Designing a minibinder against an RHS repeat protein

The target is an RHS repeat domain-containing protein from Rosenbergiella epipactidis, possibly a single domain of it: RYRSASNELNHFEYDAVGQLTTTRNGQGEVITREWDSRGRMIGLRNPNQQRYQFIWGADSQLIAQVGLDGVTTRHYYDAAGRARAQTFAHDH

The starting design is a 67-residue minibinder: GWDYELLHSPIHPARRADGTRVIYTLETYDAVNRDDPRDRRLEVRLVEVDERGRRTPLAGFSAPVPN

Predicted starting complex, target first:
Amino acid sequence: RYRSASNELNHFEYDAVGQLTTTRNGQGEVITREWDSRGRMIGLRNPNQQRYQFIWGADSQLIAQVGLDGVTTRHYYDAAGRARAQTFAHDH
Amino acid sequence: GWDYELLHSPIHPARRADGTRVIYTLETYDAVNRDDPRDRRLEVRLVEVDERGRRTPLAGFSAPVPN
């Protein structure tokens, strides 16, 4: 399905429940998204084929992001509900 | 409005197919709605940065923060 705001052609694909899985712009750049059964994003792929993963806790808080080379950002939540992040370098 | 704090922004150097040097960064913000502080979110944005520093947001999502 194609939509353009100003003469650009964009292509969108959706899964069976209507969640956006693919965006392709008029320049051929493709972004893909992966969703779990609860509708939360678990994967994102940029136009250069690099994939990012997202890990969710039982109450739907985002607890980690995993990037290239295993670099992982973990999110911690304090008693006031403020999110904090801590990056762990992947050990090679 | 929203108050944003950048929490994390790892940098991934890359090249487009035509050889153009770019950086991909996965920016994570703590966002608090000033008009409703109970409405707090983590915002994650995939951003492409070119050699001139021009930023192009490519994708993103928002997740509520537990209270």

The site consists mainly of target strands, where Leu44, Tyr52, Phe54, Trp56 and Tyr77 offer nonpolar surface and Glu29 and Arg82 carry charges. The binder faces it with four strands and a terminal loop. All structures and effects here are computed predictions, and real binding may differ. Each candidate is made from and compared with the reference, the best design so far.

What does Arg16Trp + Leu26Met do, given that binder Arg16 grazes target Glu29 and Leu26 rests on target Tyr52 and Phe54? Predicted affinity decreases sharply. The candidate has no reliable pose, so its contacts cannot be read. A bulky indole or a longer, more flexible methionine could each disturb the fit.

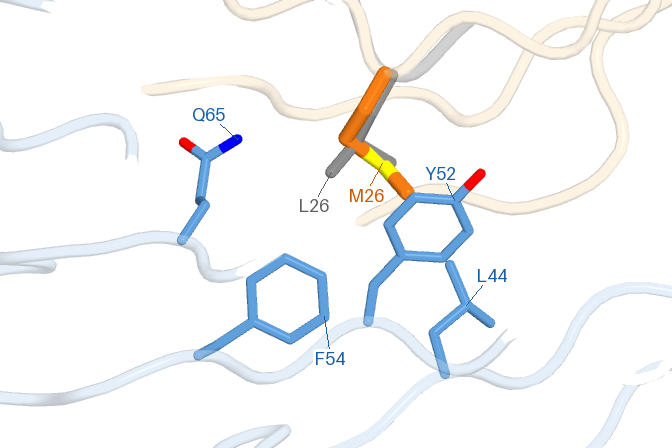
Leu26Met laid onto the reference pose near target Leu44, Tyr52, Phe54 and Gln65, with the old side chain gray, the new one orange and target residues blue. Here and below, any dashes link polar atoms that lie close in one sampled model; the text counts only contacts that most of the models share.

How does Leu7Phe + Arg40Lys fare? Binder Leu7 brushes target Ala83 and Ala85, while Arg40 hydrogen-bonds to the target's Ala80 backbone and lies against Gly81 and Arg82. The pair is predicted to weaken binding greatly. Again no dependable pose emerges. Lysine keeps the charge, so the added bulk at position 7 may be the bigger change.

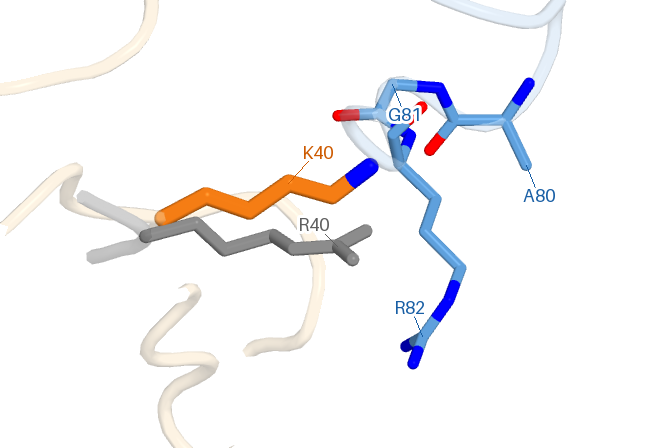
Arg40Lys laid onto the reference pose near target Ala80, Gly81 and Arg82.

What about Leu26Phe + Ala63Leu, where binder Leu26 meets target Tyr52 and Phe54, and Ala63 meets target Trp56? Predicted affinity decreases steeply. The model cannot place this candidate with confidence. Both substitutions enlarge side chains already touching aromatic rings, so crowding is plausible.

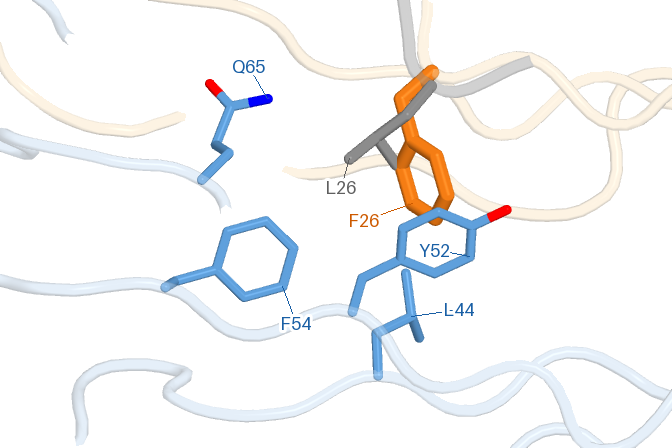
Leu26Phe laid onto the reference pose near target Leu44, Tyr52, Phe54 and Gln65.

What follows from Pro10Glu + Arg45Glu + Pro57Val, at binder positions with no consistent target contact? Predicted affinity increases, and this candidate becomes the reference. Glu10 only skims target Tyr52, Gly67 and Val71, while Glu45 and Val57 stay clear. Binder Leu7 gains target Ala83, and Leu42 loses target Tyr77. These contacts explain little. Replacing prolines may regularize the strands by restoring backbone hydrogen-bond donors, but no substitution is tested alone.

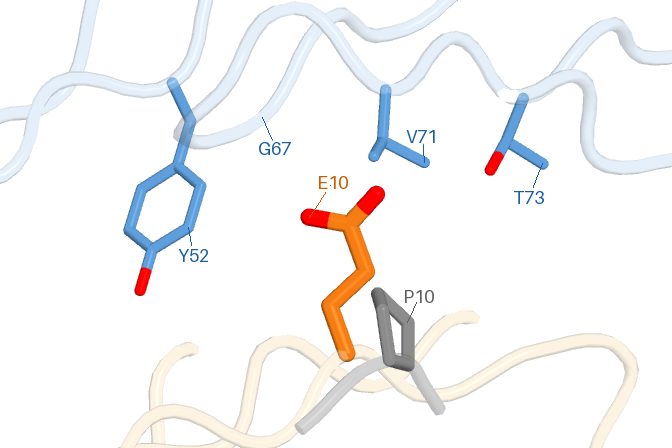
Pro10Glu beside target Tyr52, Gly67, Val71 and Thr73.

And Ile11Arg + His12Thr, when binder Ile11 has no steady partner and His12 lies against target Tyr52 and Leu68? This is predicted to strengthen binding, and both substitutions are carried forward. Arg11 makes no lasting contact, and Thr12 retains only Leu68. Binder Glu10, Arg16 and Pro64 now reach target Leu68, Gln27 and Ser60, respectively. The compact, strand-favoring threonine may let its neighbors settle closer, though Arg11 could also contribute.

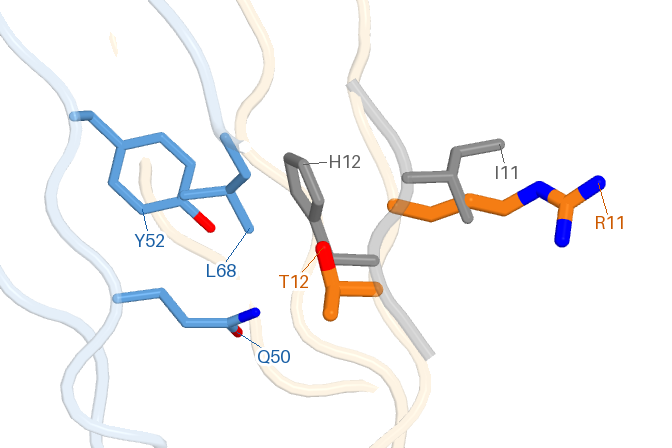
His12Thr and Ile11Arg with target Gln50, Tyr52 and Leu68.

What happens with Phe61Val + Pro66Met? Binder Phe61 sits among target Met41, Phe54, Trp56 and Leu62, and Pro66 leans on target Gln61 and Tyr77. There is a large decrease in predicted affinity. Val61 no longer reaches Leu62, and Met66 trades proline's packing for a backbone hydrogen bond to Gln61. Binder Leu26 also loses target Phe54. An underfilled hydrophobic patch, a looser loop, or both may be responsible.

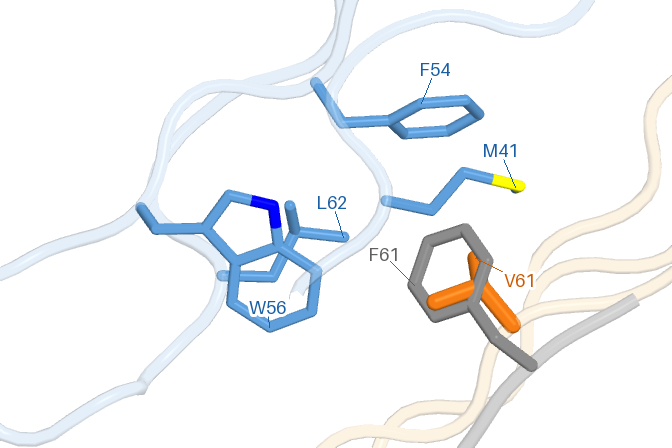
Phe61Val among target Met41, Phe54, Trp56 and Leu62.

What does Asp30Phe do alone, where the binder's aspartate only grazes target Arg82 and Ala83? Predicted affinity increases, making this the new reference. Phe30 lies against both residues. Binder Glu5 regains a salt bridge to Arg82 that the starting design had, Leu7 reaches target Arg84, and Arg40 recovers its bond to the target's Ala80 backbone, although a few other packing contacts lapse. The ring probably covers the alanine and the arginine's nonpolar stem better than a short carboxylate can.

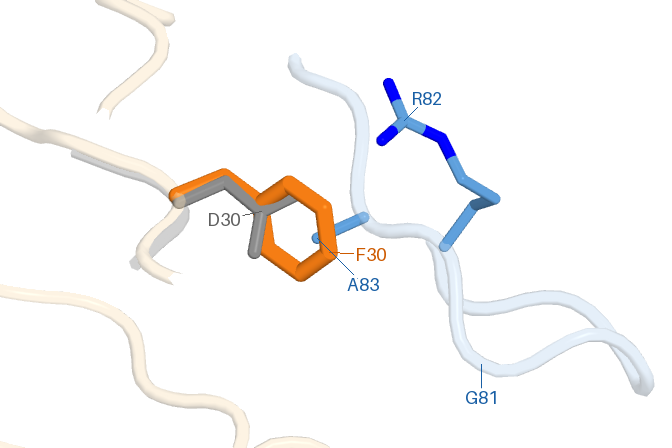
Asp30Phe beside target Gly81, Arg82 and Ala83.

What comes of Glu5Phe + Pro64Leu, with binder Glu5 paired to target Arg82 and Pro64 just brushing target Ser60 and Gln61? Predicted affinity is essentially unchanged, so the reference stays. Phe5 has no steady partner, and Leu64 remains marginal. The salt bridge appears dispensable, perhaps because water competes for the charges.

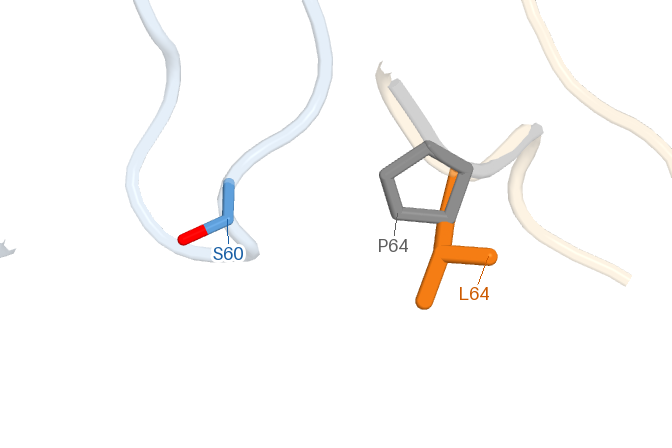
Pro64Leu near target Ser60.

How does His8Tyr + Ala59Ser compare? Binder His8 hydrogen-bonds to target Thr73 and Thr87, and Ala59 touches target Leu44. Binding is predicted to stay about the same, and neither substitution is kept. Tyr8 lies against Thr73 without the hydrogen bonds, while Ser59 exchanges Leu44 for a hydrogen bond to target Arg33. Gains and losses may cancel.

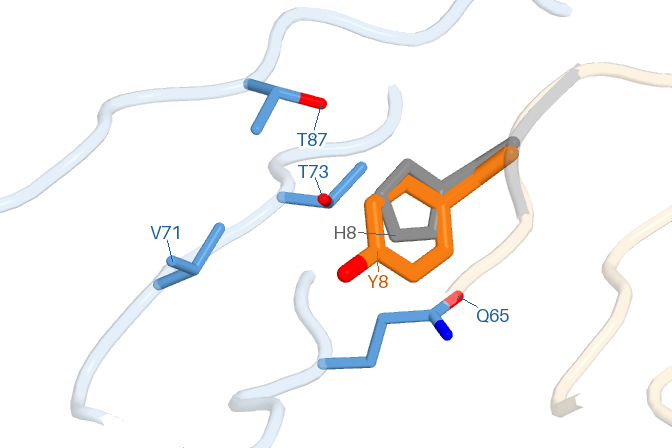
His8Tyr near target Gln65, Val71, Thr73 and Thr87.

What is the effect of Glu10Met + Glu48Asp? Binder Glu10 touches target Gly67 and hydrogen-bonds to the Leu68 backbone, while Glu48 sits near the like-charged target Glu29. Predicted affinity holds level, and the reference stands. Met10 contacts target Tyr52 and Gly67, and Asp48 leaves the like charges close. Position 10 seems able to trade a polar contact for a nonpolar one.

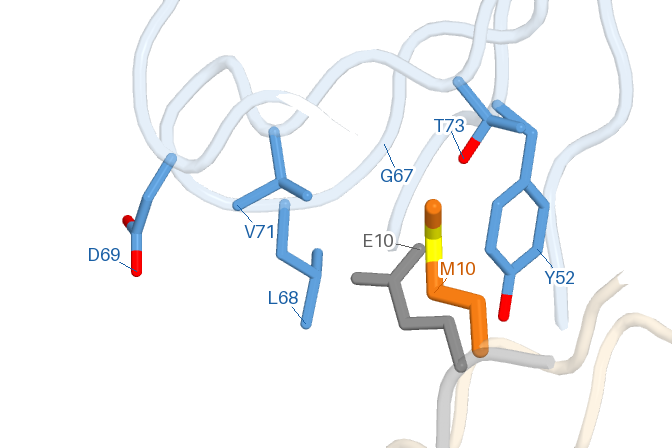
Glu10Met with target Tyr52, Gly67, Leu68, Asp69, Val71 and Thr73.

Where does Glu5Lys + Tyr24Glu + Arg40His lead? Binder Glu5 pairs with target Arg82, Tyr24 rests on target Pro47 and Asn48, and Arg40 bonds to the backbone of target Ala80 and Gly81. Predicted affinity hardly moves, and nothing is adopted. Lys5 merely skims target Ala83, Glu24 hydrogen-bonds to target Asn46 and Tyr52, and His40 keeps the Gly81 bond. The new polar contacts may offset those lost, or these positions may simply be permissive.

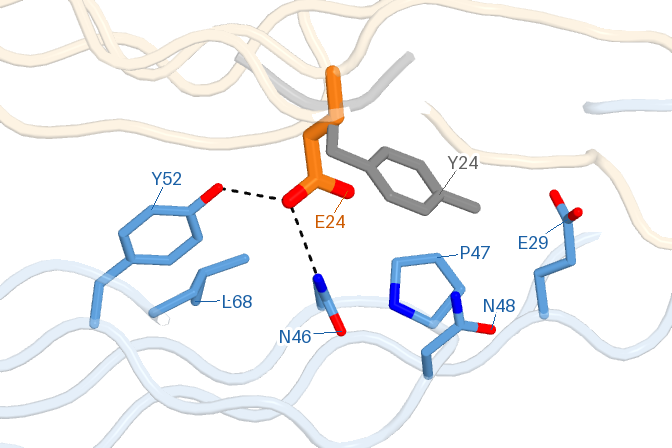
Tyr24Glu with target Glu29, Asn46, Pro47, Asn48, Tyr52 and Leu68.

What does Leu58Phe change, where the binder's leucine covers target Ile31 and Pro47? Predicted affinity is about equal, so leucine stays. Phe58 covers the same residues and adds a backbone hydrogen bond to target Arg33. Apparently there is room for a ring, but little extra reward.

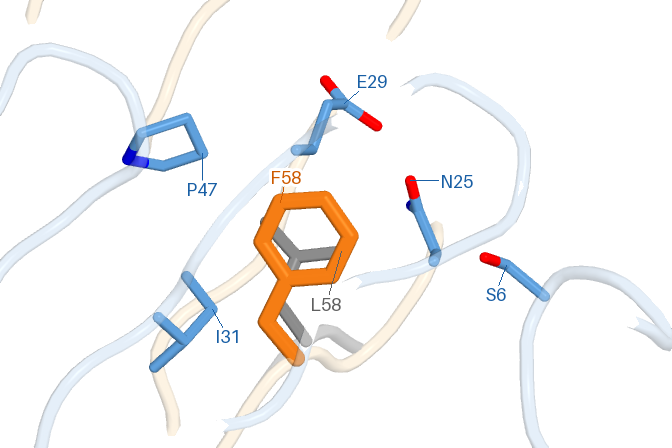
Leu58Phe near target Ser6, Asn25, Glu29, Ile31 and Pro47.

What about Glu48Arg, which reverses the binder's charge next to target Glu29? No real change in binding is predicted, and it is not retained. Arg48 forms a salt bridge with Glu29 and a hydrogen bond to target Gln27. Nearby packing shifts: binder Leu46 gains target Ile31, but Leu58 loses target Pro47 and Ala59 loses target Leu44. That rearrangement may cancel the better charge match.

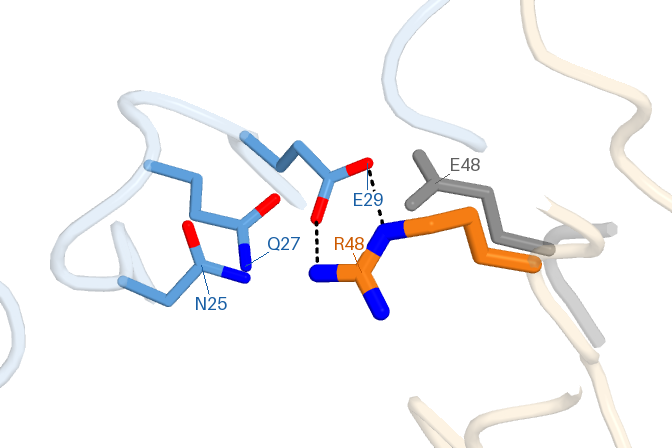
Glu48Arg with target Asn25, Gln27 and Glu29.

How does Leu26Pro + Leu58Val + Pro66Trp turn out? The old binder residues lie, respectively, on target Tyr52 and Phe54, Ile31 and Pro47, and Gln61 and Tyr77. Together the substitutions are predicted to weaken binding severely. Pro26 swaps Phe54 for target Leu68, Val58 only grazes target Ile31 and Arg33, and Trp66 leaves Tyr77 for target Asp59, with a backbone bond to Gln61. Proline may distort the strand while hydrophobic contact erodes across the interface, so no single cause stands out.

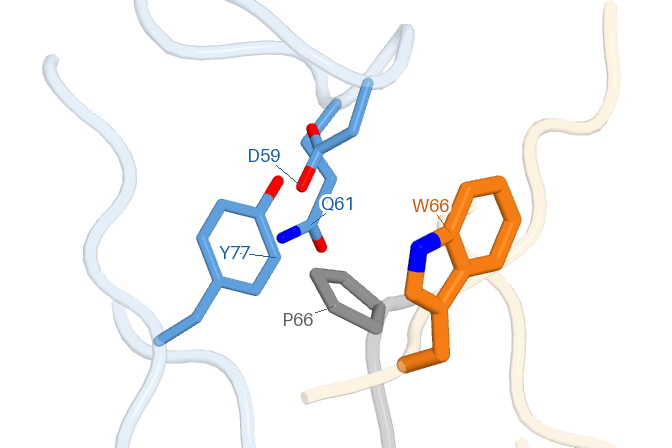
Pro66Trp near target Asp59, Gln61 and Tyr77.

What results from Leu7Phe + Ala14Leu, with binder Leu7 now against target Ala83 and Arg84, and Ala14 against target Asn48? Predicted affinity decreases by a wide margin. Both new residues keep those partners, but binder His8 loses its bond to target Thr87, Tyr24 loses Asn48, and Thr28 loses target His75. Extra bulk may prop the surfaces apart. Leu7Phe has now featured in two large losses, making it a suspect, though it is never isolated.

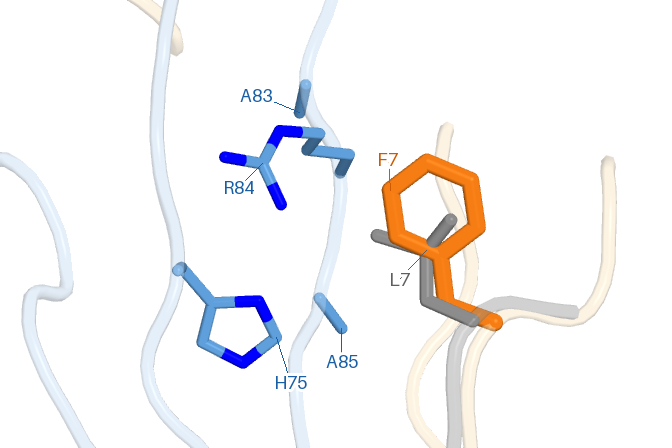
Leu7Phe beside target His75, Ala83, Arg84 and Ala85.

What happens under Phe30Ala + Leu46Val? Binder Phe30 covers target Arg82 and Ala83, and Leu46 spans target Leu44, Asn46 and Tyr52. Predicted affinity decreases. Ala30 scarcely reaches Ala83, and Val46 keeps only Leu44. The binder's Glu5 salt bridge and Arg40 hydrogen bonds also disappear. The loss fits the earlier benefit of a ring at position 30, although the shorter Val46 may share responsibility.

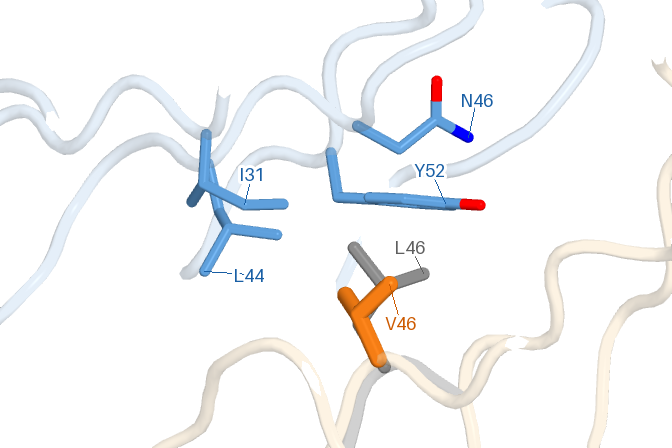
Leu46Val with target Ile31, Leu44, Asn46 and Tyr52.

And Glu5Asp + Phe30Met + Leu58Ala, where binder Glu5 pairs with target Arg82, Phe30 covers Arg82 and Ala83, and Leu58 covers target Ile31 and Pro47? The combination is predicted to weaken binding. Asp5 loses contact, Met30 keeps the ring's partners, and Ala58 has only a backbone hydrogen bond to target Arg33. Since position 5 tolerates other changes, lost packing at 58 or a less snug methionine at 30 is the likelier cause.

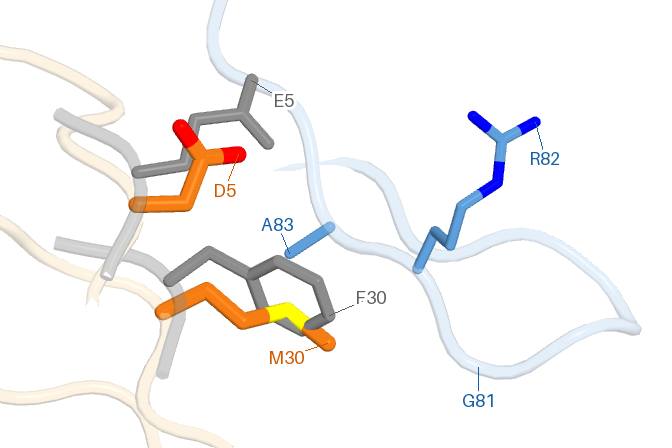
Phe30Met and Glu5Asp with target Gly81, Arg82 and Ala83.

What does Arg16His + Arg40Asp + Val65Met bring? Binder Arg16 forms a salt bridge with target Glu29, Arg40 bonds to the backbone of target Ala80 and Gly81, and Val65 touches target Tyr77. Predicted affinity remains similar, and the reference is kept. His16 hydrogen-bonds to Glu29, Met65 retains Tyr77, and Asp40 has no steady contact. Arg40 thus seems dispensable, which further implicates Leu7Phe in its earlier pairing with Arg40Lys.

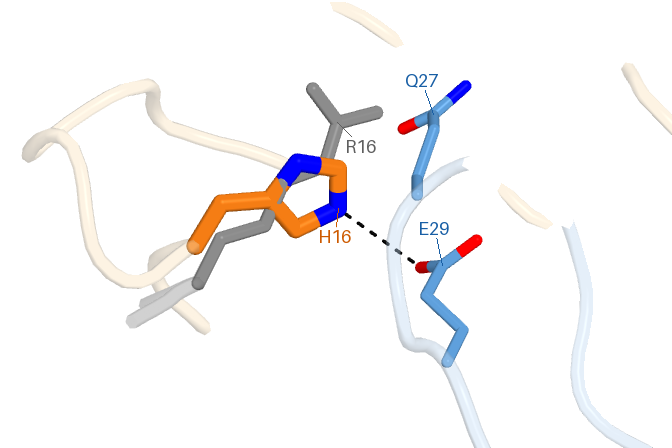
Arg16His near target Gln27 and Glu29.

Which design is best overall? It carries Pro10Glu + Ile11Arg + His12Thr + Asp30Phe + Arg45Glu + Pro57Val, has a confidently modelled interface, and is predicted to bind far more strongly than the start: GWDYELLHSERTPARRADGTRVIYTLETYFAVNRDDPRDRRLEVELVEVDERGRRTVLAGFSAPVPN

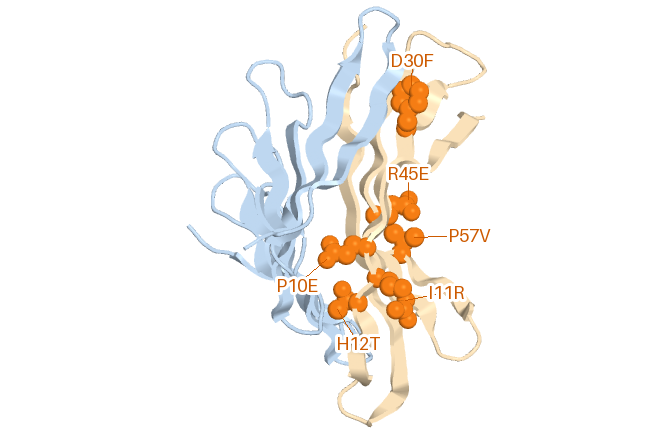
The final complex, with the target pale blue, the binder pale orange and the side chains that differ from the start as orange spheres.

What, then, does this target want? The predictions favor closely fitted hydrophobic side chains: binder Leu26 on target Tyr52 and Phe54, Leu46 over target Leu44 and Tyr52, and Phe61 among target Met41, Phe54, Trp56 and Leu62. Binder Leu42 and Val44 complete this surface but are never varied. An aromatic ring at binder position 30, against target Arg82 and Ala83, is the only gain traced to a single substitution. Leucine or phenylalanine suits binder position 58, over target Ile31 and Pro47, and Pro66 is worth keeping beside target Tyr77. The predictions also favor the grouped changes that replace strand prolines 10 and 57 and put threonine at 12.

Charged contacts look more negotiable: binder positions 5, 16, 40 and 48 accept some changes with little predicted effect, and a new salt bridge at 48 brings no gain. Although the evidence comes from combined substitutions, the predictions argue against enlarging binder positions 7, 14 and 63, shrinking 30, 46, 58 and 61, or replacing Leu26 and Pro66.